# A Nanobody Interface with a Bacillales HTH Domain

A surface that mixes charged side chains, exposed backbone and nonpolar patches poses several chemical problems at once. A binder must replace the hydrogen bonds that polar groups lose when water is displaced, place its charges compatibly, and fit the hydrocarbon surfaces without crowding them. The target here, an HTH domain-containing protein from Bacillales, presents such a surface across its helices, strands and loops.

The target sequence, which may be a single domain of the protein, is: MSKIIFTEFQQKQLEANPNVLKVSDRSITYSPAFKVAAVKENLNGKGPYQIFTEHGFDVSIIGEKKPKQCVKRWRDTFQKYGE

The starting binder is a nanobody (VHH) of 126 residues: EVQLVESGGGVVQPGGSLRLSCAASGFTYDDYKDYWYRQAAGIERELIASISRSGNAYYVDSVKGRFTISRDNSENTMYLQMNSLRAEDTGLYYCARVVIDDDTADSLYPNAGVYWGQGTLVTVSS

Folding the sequences together gives this model.
């Protein structure tokens, strides 16, 4: 599995992001508010990469494929269950 | 029982300073993230700063360099030091806490785990 390992410096950068509740060296816990905003913005036509960069994420740190994977997962859940 | 109470608002001249406090009580969870928001009349509540449990802070550009968020864990109190205040800083200032548990981490409800204070008014006028 090609998982990204965050350095301590990267963890501090991610932890400062208001859309991040907590971070470990291997995972990010995103706020529910950000997840919902990301889905709504995507459903209105904005791409996953643009959504993450506009919300302060450095895609080179979290992984180039992470925005699409996250938004797809959250969108699938949102459309099945709603808010 | 769970409560956030802001204090420290008031009337101040442009260029002045205020220190806001947000006292938390009744919380039983160890994981959380704290935020300051403000709301001017006729505008949606806006994020201005956040602080992680470990003390990593974020500021929106409009307050960066003028405002400092901090927290005293022994007093369970978060602070916002506001310097070089401007007329556009006028508004109702709210603190918020997001409690982090398994339900919050998996939720797609935007208010999951969120607690708000009642707000403290800051007026910057000449």
């Amino acid at each position: 599995m090609s998982k990204i390992i965050f350095t301590e410096f990267q963890q501090k950068q991610l932890e400062a992001n208001p859309n991040v509740l907590k971070v470990s060296d291997r995972s990010i816990t995103y706020s529910p508010a950000f997840k919902v905003a990301a889905v709504k913005e995507n459903l209105n036509g904005k791409g996953p990469y643009q959504i993450f960069t506009e919300h302060g994420f450095d895609v080179s740190i979290i992984g180039e494929k992470k925005p699409k994977q996250c938004v797809k997962r959250w969108r699938d859940t949102f459309q099945k269950y709603g808010e | 029982e769970v409560q956030l109470v802001e204090s420290g608002g008031g009337v101040v001249q442009p260029g002045g300073s205020l220190r806001l406090s947000c006292a938390a009580s009744g919380f039983t969870y160890d994981d959380y993230k704290d935020y300051w928001y403000r709301q001017a009349a006729g505008i949606e509540r806006e994020l201005i700063a956040s602080i992680s449990r470990s003390g990593n802070a974020y500021y929106v550009d409009s307050v960066k360099g003028r405002f400092t968020i901090s927290r005293d864990n022994s007093e369970n109190t978060m602070y916002l030091q506001m310097n070089s205040l401007r007329a556009e800083d006028t508004g109702l200032y709210y603190c918020a806490r997001v409690v982090i548990d398994d339900d919050t981490a998996d939720s797609l409800y935007p208010n999951a785990g969120v607690y708000w204070g009642q707000g403290t008014l800051v007026t910057v006028s000449s």

All structures and outcomes described here come from computation, and none from measurement. Residues are numbered sequentially along each chain, not by an antibody convention. Each mutant is made from the parent, the best design so far, and compared with it.

In the starting model, the binder's CDR1 and CDR2 loops gather around the target segment from Lys12 to Lys22. CDR3 rests on target Leu21 and Pro32 and extends to a helical surface that includes Lys35, Thr77 and Phe78.

## The polar contacts and the helical patch

The first mutant combines Ser52Trp in CDR2 with Ile100Arg in CDR3, and the predicted effect is strongly negative. In the parent, Ser52 lies against target Glu15 and hydrogen bonds to it, while Ile100 makes a nonpolar contact with target Leu21. The mutant cannot be placed reliably on the target, so its contacts are unknown. An indole may be too large for the serine's space, and arginine puts a charge beside a leucine, but either mutation could be responsible.

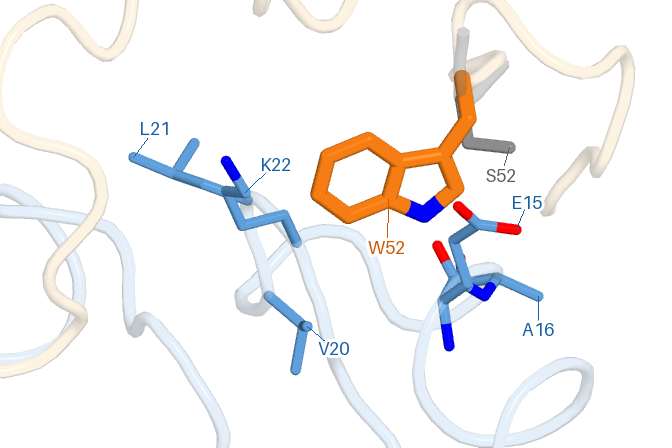
Ser52Trp is laid onto the parent's pose near target Glu15, Val20 and Leu21, with the old side chain in gray, the new one in orange and target residues in blue. These views use one predicted model apiece and draw its polar contacts as dashes; only those that persist from model to model count as bonds in the text.

Leu108Phe, in CDR3, comes out about level with the parent in the prediction. Leucine touches target Lys35, Thr77 and Phe78, and phenylalanine keeps these neighbors while also reaching Val36 and Trp74. This largely nonpolar patch appears to have room for an aromatic ring, although the broader contact brings no clear advantage. The parent is retained.

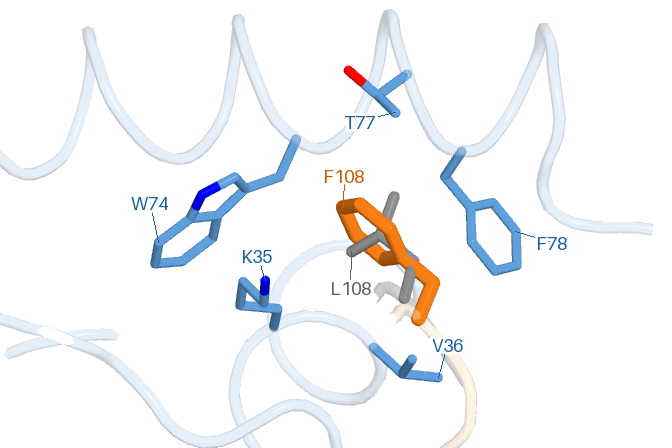
Leu108Phe is shown among target Lys35, Val36, Trp74, Thr77 and Phe78.

The pairing of Asp31Leu in CDR1 with Tyr58Phe in CDR2 is disfavored by the calculation. The parent's Asp31 forms a salt bridge with target Lys22, and its Tyr58 lies against target Pro18. No dependable model of the mutant complex emerges. Leucine cannot form the salt bridge, whereas phenylalanine keeps the ring and gives up only a hydroxyl. Chemistry therefore casts more suspicion on position 31, though the mutations are not tested apart.

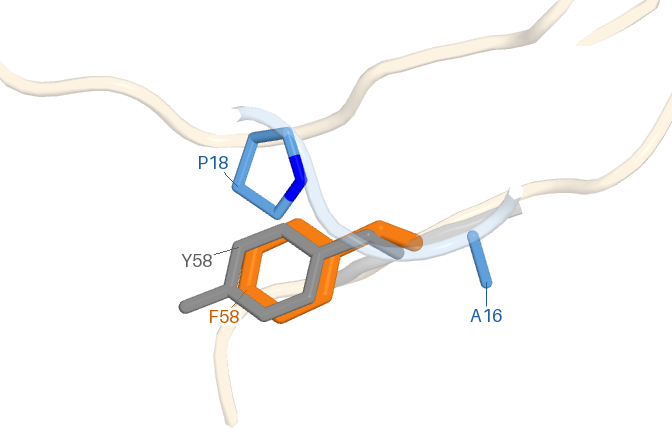
Tyr58Phe is shown beside target Ala16 and Pro18.

With Ala105Val and Leu108Asp, both in CDR3, the design comes out far behind in the prediction. Ala105 originally hydrogen bonds to target Lys35 through its backbone, and Leu108 covers the helical patch. The mutant's position on the target is uncertain. Valine could in principle keep the backbone bond, but aspartate brings a short, strongly hydrated carboxylate to a surface that previously met hydrocarbon. The cost of burying that charge is a plausible explanation.

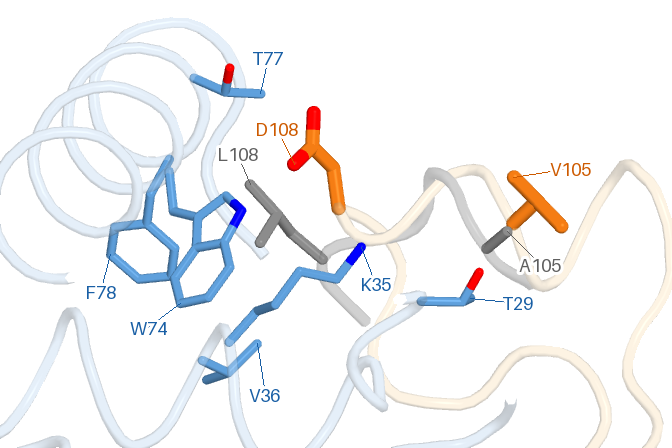
Leu108Asp and Ala105Val are laid onto the parent's pose, with target Thr29, Lys35, Trp74, Thr77 and Phe78.

Asp31Asn together with Ala105Leu is predicted to bind much more weakly. The parent uses these positions for the salt bridge to target Lys22 and the backbone bond to target Lys35, and the mutant gives no trustworthy arrangement for comparison. Asparagine keeps roughly the shape of aspartate but lacks its charge, while leucine may crowd the region near target Thr29. Either effect, or both, could account for the loss.

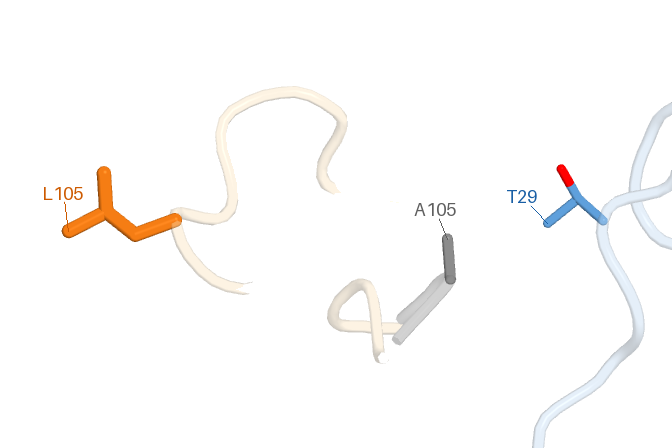
Ala105Leu is superimposed on the parent's pose next to target Thr29.

## CDR3 and the target's prolines

Thr104Asn, in CDR3, is inferior by the score. Threonine rests on target Pro32, which asparagine only grazes. Nearby, binder Ser107 loses both its contact with Pro32 and its backbone hydrogen bond to target Lys35, and new packing between binder Asp31 and target Lys22 does not compensate. The branched, methyl-bearing threonine probably suits the proline ring better than an amide does, and may help position the loop.

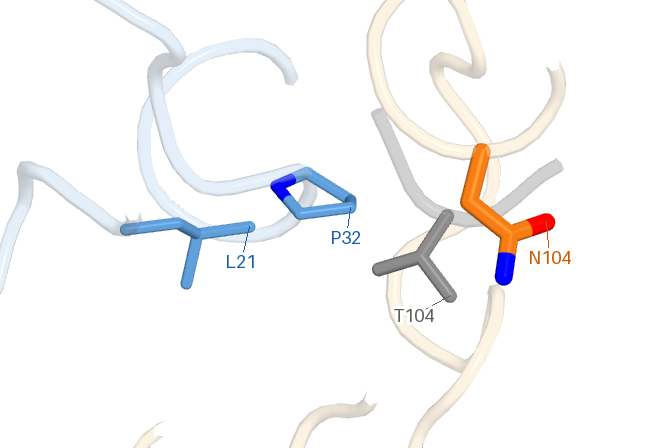
Thr104Asn is shown with target Leu21 and Pro32.

For Ser54Arg in CDR2 combined with Leu108Ser, the predicted effect is negative. Ser54 hydrogen bonds to target Glu15, whereas the arginine in this model hardly reaches it. Ser108 gives up the leucine's packing and merely brushes target Phe78 and Glu83. Binder Ser107 also loses its contacts with target Pro32 and Lys35, and binder Pro110 leaves target Ala33, although Asp31 gains packing against target Lys22. The pattern suggests that CDR3 loosens without a large nonpolar residue at 108, but the arginine's share cannot be separated.

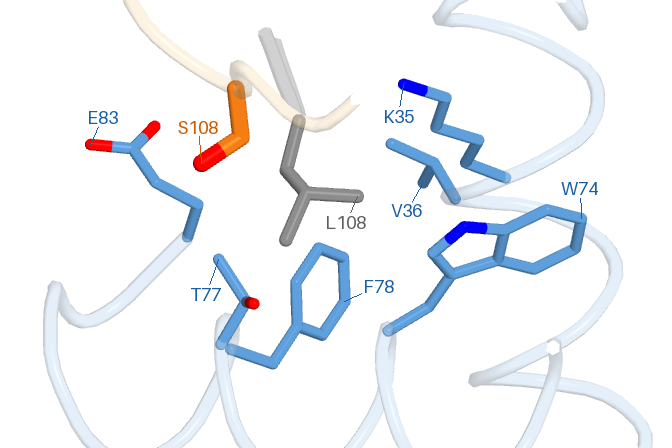
Leu108Ser is shown with target Lys35, Trp74, Thr77, Phe78 and Glu83.

The mutant carrying Tyr58Trp and Leu108Phe comes out ahead in the prediction and becomes the parent. Trp58 lies on target Pro18, as tyrosine did, and Phe108 again adds target Val36 and Trp74 to the leucine's contacts. Since Leu108Phe alone makes little difference, the gain probably depends on the tryptophan, by itself or in combination. Proline rings associate well with aromatic faces, and an indole offers a broader face than a phenol.

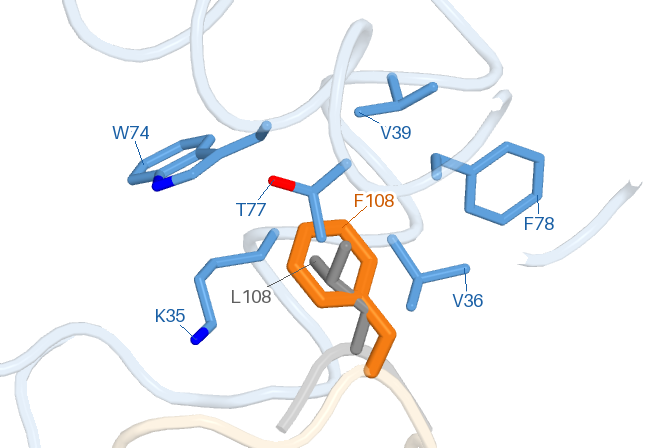
Leu108Phe is shown against target Lys35, Val36, Val39, Trp74, Thr77 and Phe78.

## The CDR2 rim and the far end of CDR3

Asn56Gly, in CDR2, has an essentially neutral predicted effect and is not carried forward. Asparagine touches target Lys12 and Ala16 and hydrogen bonds to Glu15, while glycine retains only a marginal contact with Ala16. The asparagine's interactions thus seem to bring little net benefit, perhaps because water satisfies the same polar groups almost as well.

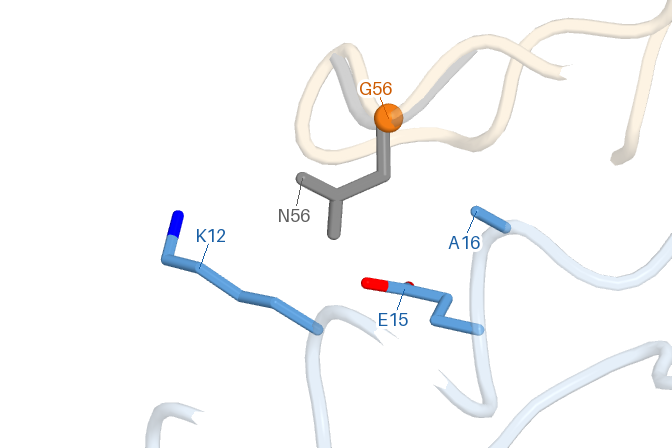
Asn56Gly is shown near target Lys12, Glu15 and Ala16.

The calculation is similarly indifferent to Ser54Phe with Asn56Asp, and the parent stands. Both positions lose their hydrogen bonds to target Glu15. Phe54 instead lies against target Lys12 and Glu15, and Asp56 keeps only the contact with Ala16. Elsewhere, binder Arg53 gains a salt bridge to Glu15 as binder Asp31 loses its bridge to target Lys22. These gains and losses may roughly cancel.

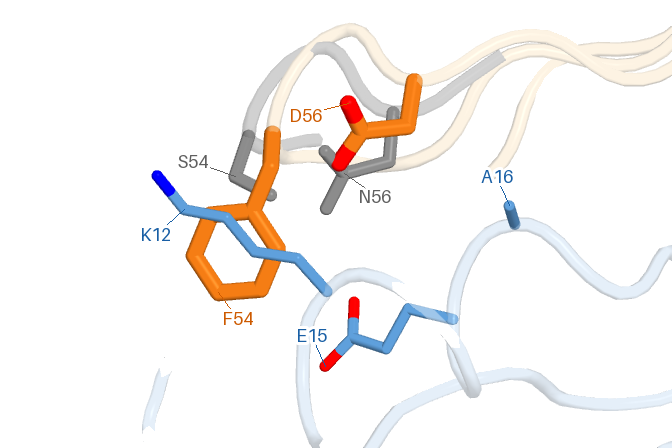
Asn56Asp and Ser54Phe are shown with target Lys12, Glu15 and Ala16.

Introducing Phe108Tyr and Pro110Ile into CDR3 gives a mutant that is predicted to bind more weakly. Tyr108 contacts and hydrogen bonds to target Arg73 and still touches Trp74 and Thr77, but it leaves Lys35, Val36 and Phe78. Ile110 keeps the proline's contact with target Val36 and loses Ala33. Binder Thr104 and Ser107 also come away from target Pro32, as Asn56 does from target Lys12. The hydroxyl's need for a polar partner, or the loss of proline's backbone constraint, may shift the loop.

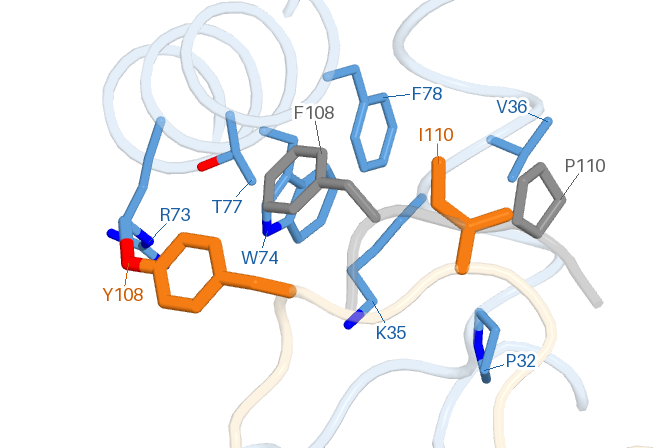
Phe108Tyr and Pro110Ile are shown with the parent laid onto the mutant's pose, near target Pro32, Val36, Arg73, Trp74 and Phe78.

Trp58Met, in CDR2, is disfavored by the calculation. Methionine preserves the contact with target Pro18 and adds one with Ala16, so touching more residues is not sufficient. A flexible thioether chain presumably covers the proline less effectively than a rigid, flat indole, which agrees with the earlier inference about tryptophan here.

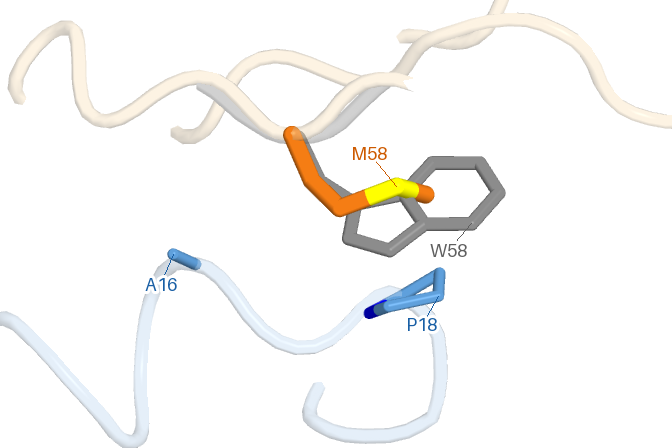
Trp58Met is shown alongside target Ala16 and Pro18.

At the adjacent position, Ala57Tyr is about equal to the parent by the score and is not kept. Both residues make only glancing contact with target Ala16, which suggests that the side chain points away from the interface. Binder Ile100 loses a contact with target Lys22, and binder Pro110 one with target Val36, without evident cost.

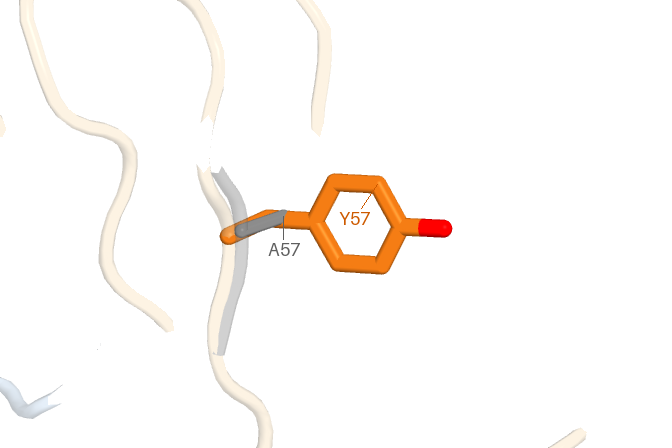
Ala57Tyr is shown with no target residue close enough to be drawn.

## Around target Glu15 and Lys35

Ser54Arg combined with Ala105Val is favored by the calculation, and both mutations pass into the parent. Arg54 replaces the serine's hydrogen bond with salt bridges to target Glu8 and Glu15, and also lies along Glu15. Its long, cationic side chain appears well matched to these acidic residues. Val105 retains the backbone bond to target Lys35 and adds packing against Thr29. Neither mutation can be credited alone. Both appeared earlier in disfavored mutants, however, which points to their partners, Asp108 and Ser108, as the likelier causes of those losses, although the parent has since changed.

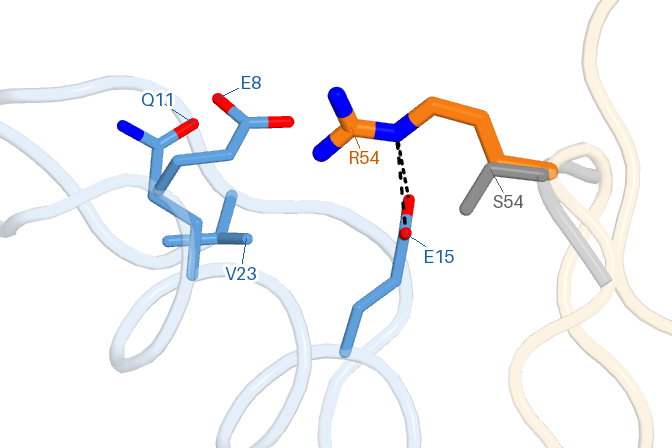
Ser54Arg is shown with target Glu8, Gln11, Glu15 and Val23.

Lys33Phe, in CDR1, is far inferior by the score. The lysine donates hydrogen bonds to the target backbone at Glu15, Asn17 and Val20, and without it no reliable complex is obtained. An ammonium group suits the carbonyl oxygens exposed where a helix ends and turns into a loop. A phenyl ring cannot donate such bonds, so the mutation probably removes a central polar anchor.

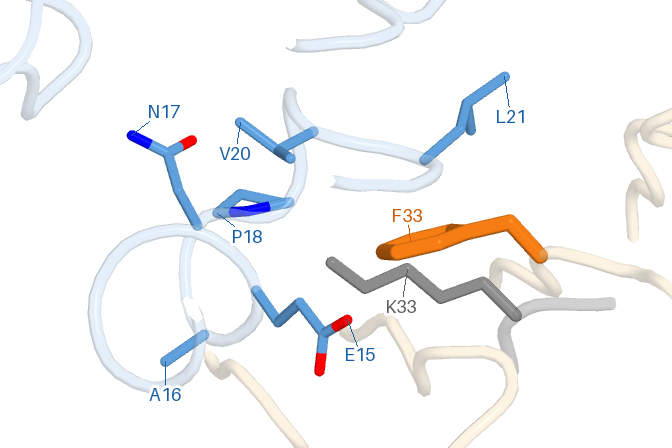
Lys33Phe is shown by the target segment containing Glu15, Asn17, Pro18 and Val20.

The Asn56Tyr mutant is predicted to bind more tightly and becomes the parent. Tyrosine gives up the asparagine's hydrogen bond to target Glu15 and lies across Lys12, Glu15 and Ala16. Binder Arg54 meanwhile gains a hydrogen bond from its own backbone to Glu15, and another to the backbone of target Val23. The tolerance of glycine suggested that the asparagine's bond was dispensable. A ring may do more by covering the helix surface and helping to seat the nearby arginine.

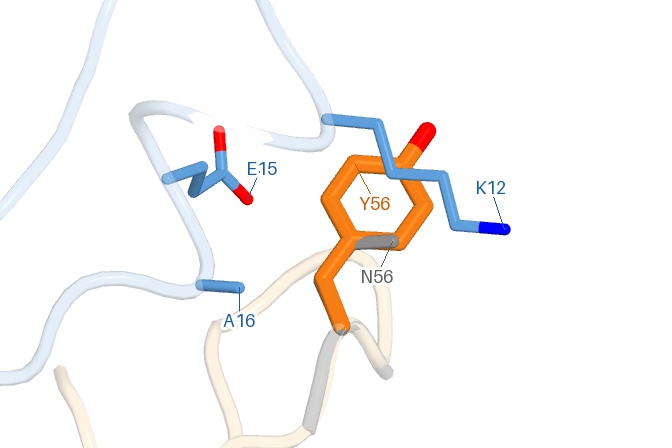
Asn56Tyr is shown next to target Lys12, Glu15 and Ala16.

Ser107Asp with Phe108Leu, in CDR3, has a large negative predicted effect. Asp107 keeps the backbone bond to target Lys35 but loses the serine's contact with Pro32. Leu108 touches target Lys35, Trp74 and Thr77 without reaching Val36 or Phe78. Binder Thr104 also leaves Pro32, and Arg54 loses its hydrogen bonds to target Gln11 and Val23, while Lys33 gains contact with target Leu21. Because leucine and phenylalanine are nearly interchangeable in the starting design, the new charge beside Pro32 is the stronger suspect, though it is never tested alone.

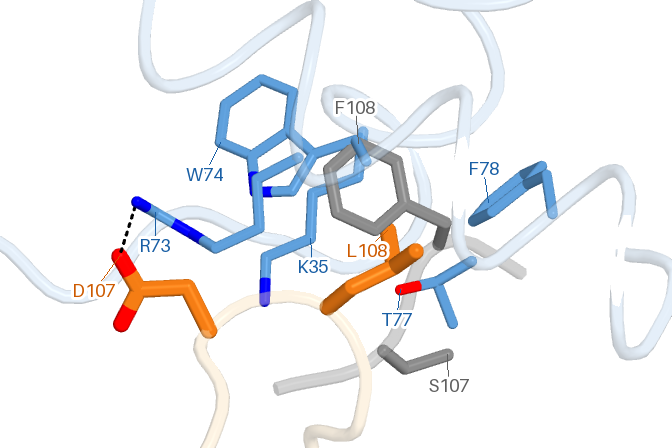
Phe108Leu and Ser107Asp are shown with target Lys35, Arg73, Trp74, Thr77 and Phe78.

Lys33Val together with Ser52His falls far behind the parent in the prediction. Val33 touches target Leu21 but makes none of the lysine's hydrogen bonds. His52 stays against target Glu15 and now bonds to the backbone of Glu15 and Val20, partly taking over the lysine's role. However, the bond to target Asn17 is not replaced, and binder Arg54 loses its packing and backbone bond with Glu15 as well as its bond to target Val23. Histidine seems a poor substitute for the ammonium group, and its bulk may also disturb CDR2.

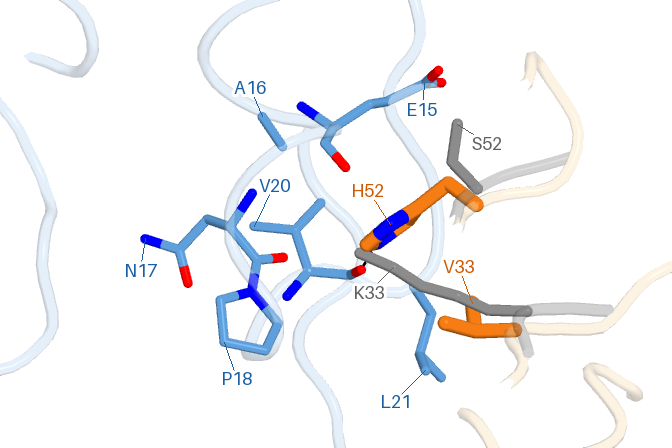
Lys33Val and Ser52His are shown around target Glu15, Asn17, Val20 and Leu21.

## The interface as a whole

The best design overall carries Ser54Arg, Asn56Tyr, Tyr58Trp, Ala105Val and Leu108Phe. It is far superior to the starting nanobody by the score, and its interface is predicted with confidence.

Its sequence is: EVQLVESGGGVVQPGGSLRLSCAASGFTYDDYKDYWYRQAAGIERELIASISRRGYAWYVDSVKGRFTISRDNSENTMYLQMNSLRAEDTGLYYCARVVIDDDTVDSFYPNAGVYWGQGTLVTVSS

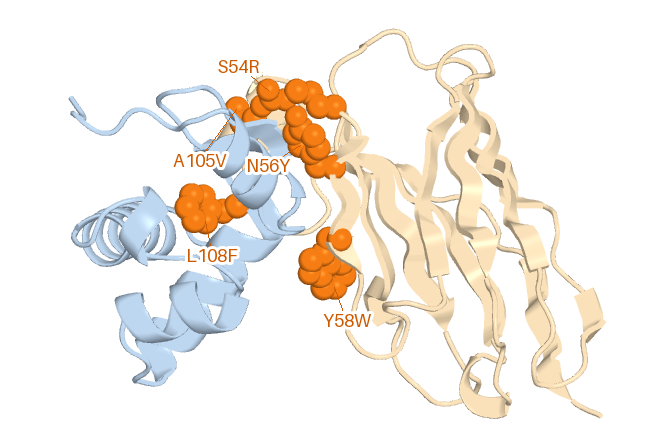
The final complex is shown with the target in pale blue, the binder in pale orange and the side chains that differ from the start as orange spheres.

On the polar side of this site, the predictions favor a lysine at binder position 33 to meet the target backbone at Glu15, Asn17 and Val20. Around it they favor tryptophan at 58 over target Pro18 and tyrosine at 56 along the adjoining helix. Arginine at 54, facing target Glu15, is favored jointly with valine at 105, against target Thr29. The best design also keeps an acidic Asp31, a small Ser52 and a nonpolar Ile100, although the evidence for each comes only from paired mutations. Position 57 appears to matter little.

Along CDR3, the predictions favor a large nonpolar side chain at 108, phenylalanine or leucine, on the patch around target Lys35, Trp74 and Phe78, with Thr104, Ser107 and Pro110 holding the loop against the helix that begins at target Pro32. They disfavor replacing Lys33, exchanging the ring at 58 for methionine, and placing asparagine at 104. With less certainty, they also argue against bulk at 52, leucine at 105, negative charge at 107 and polar groups at 108.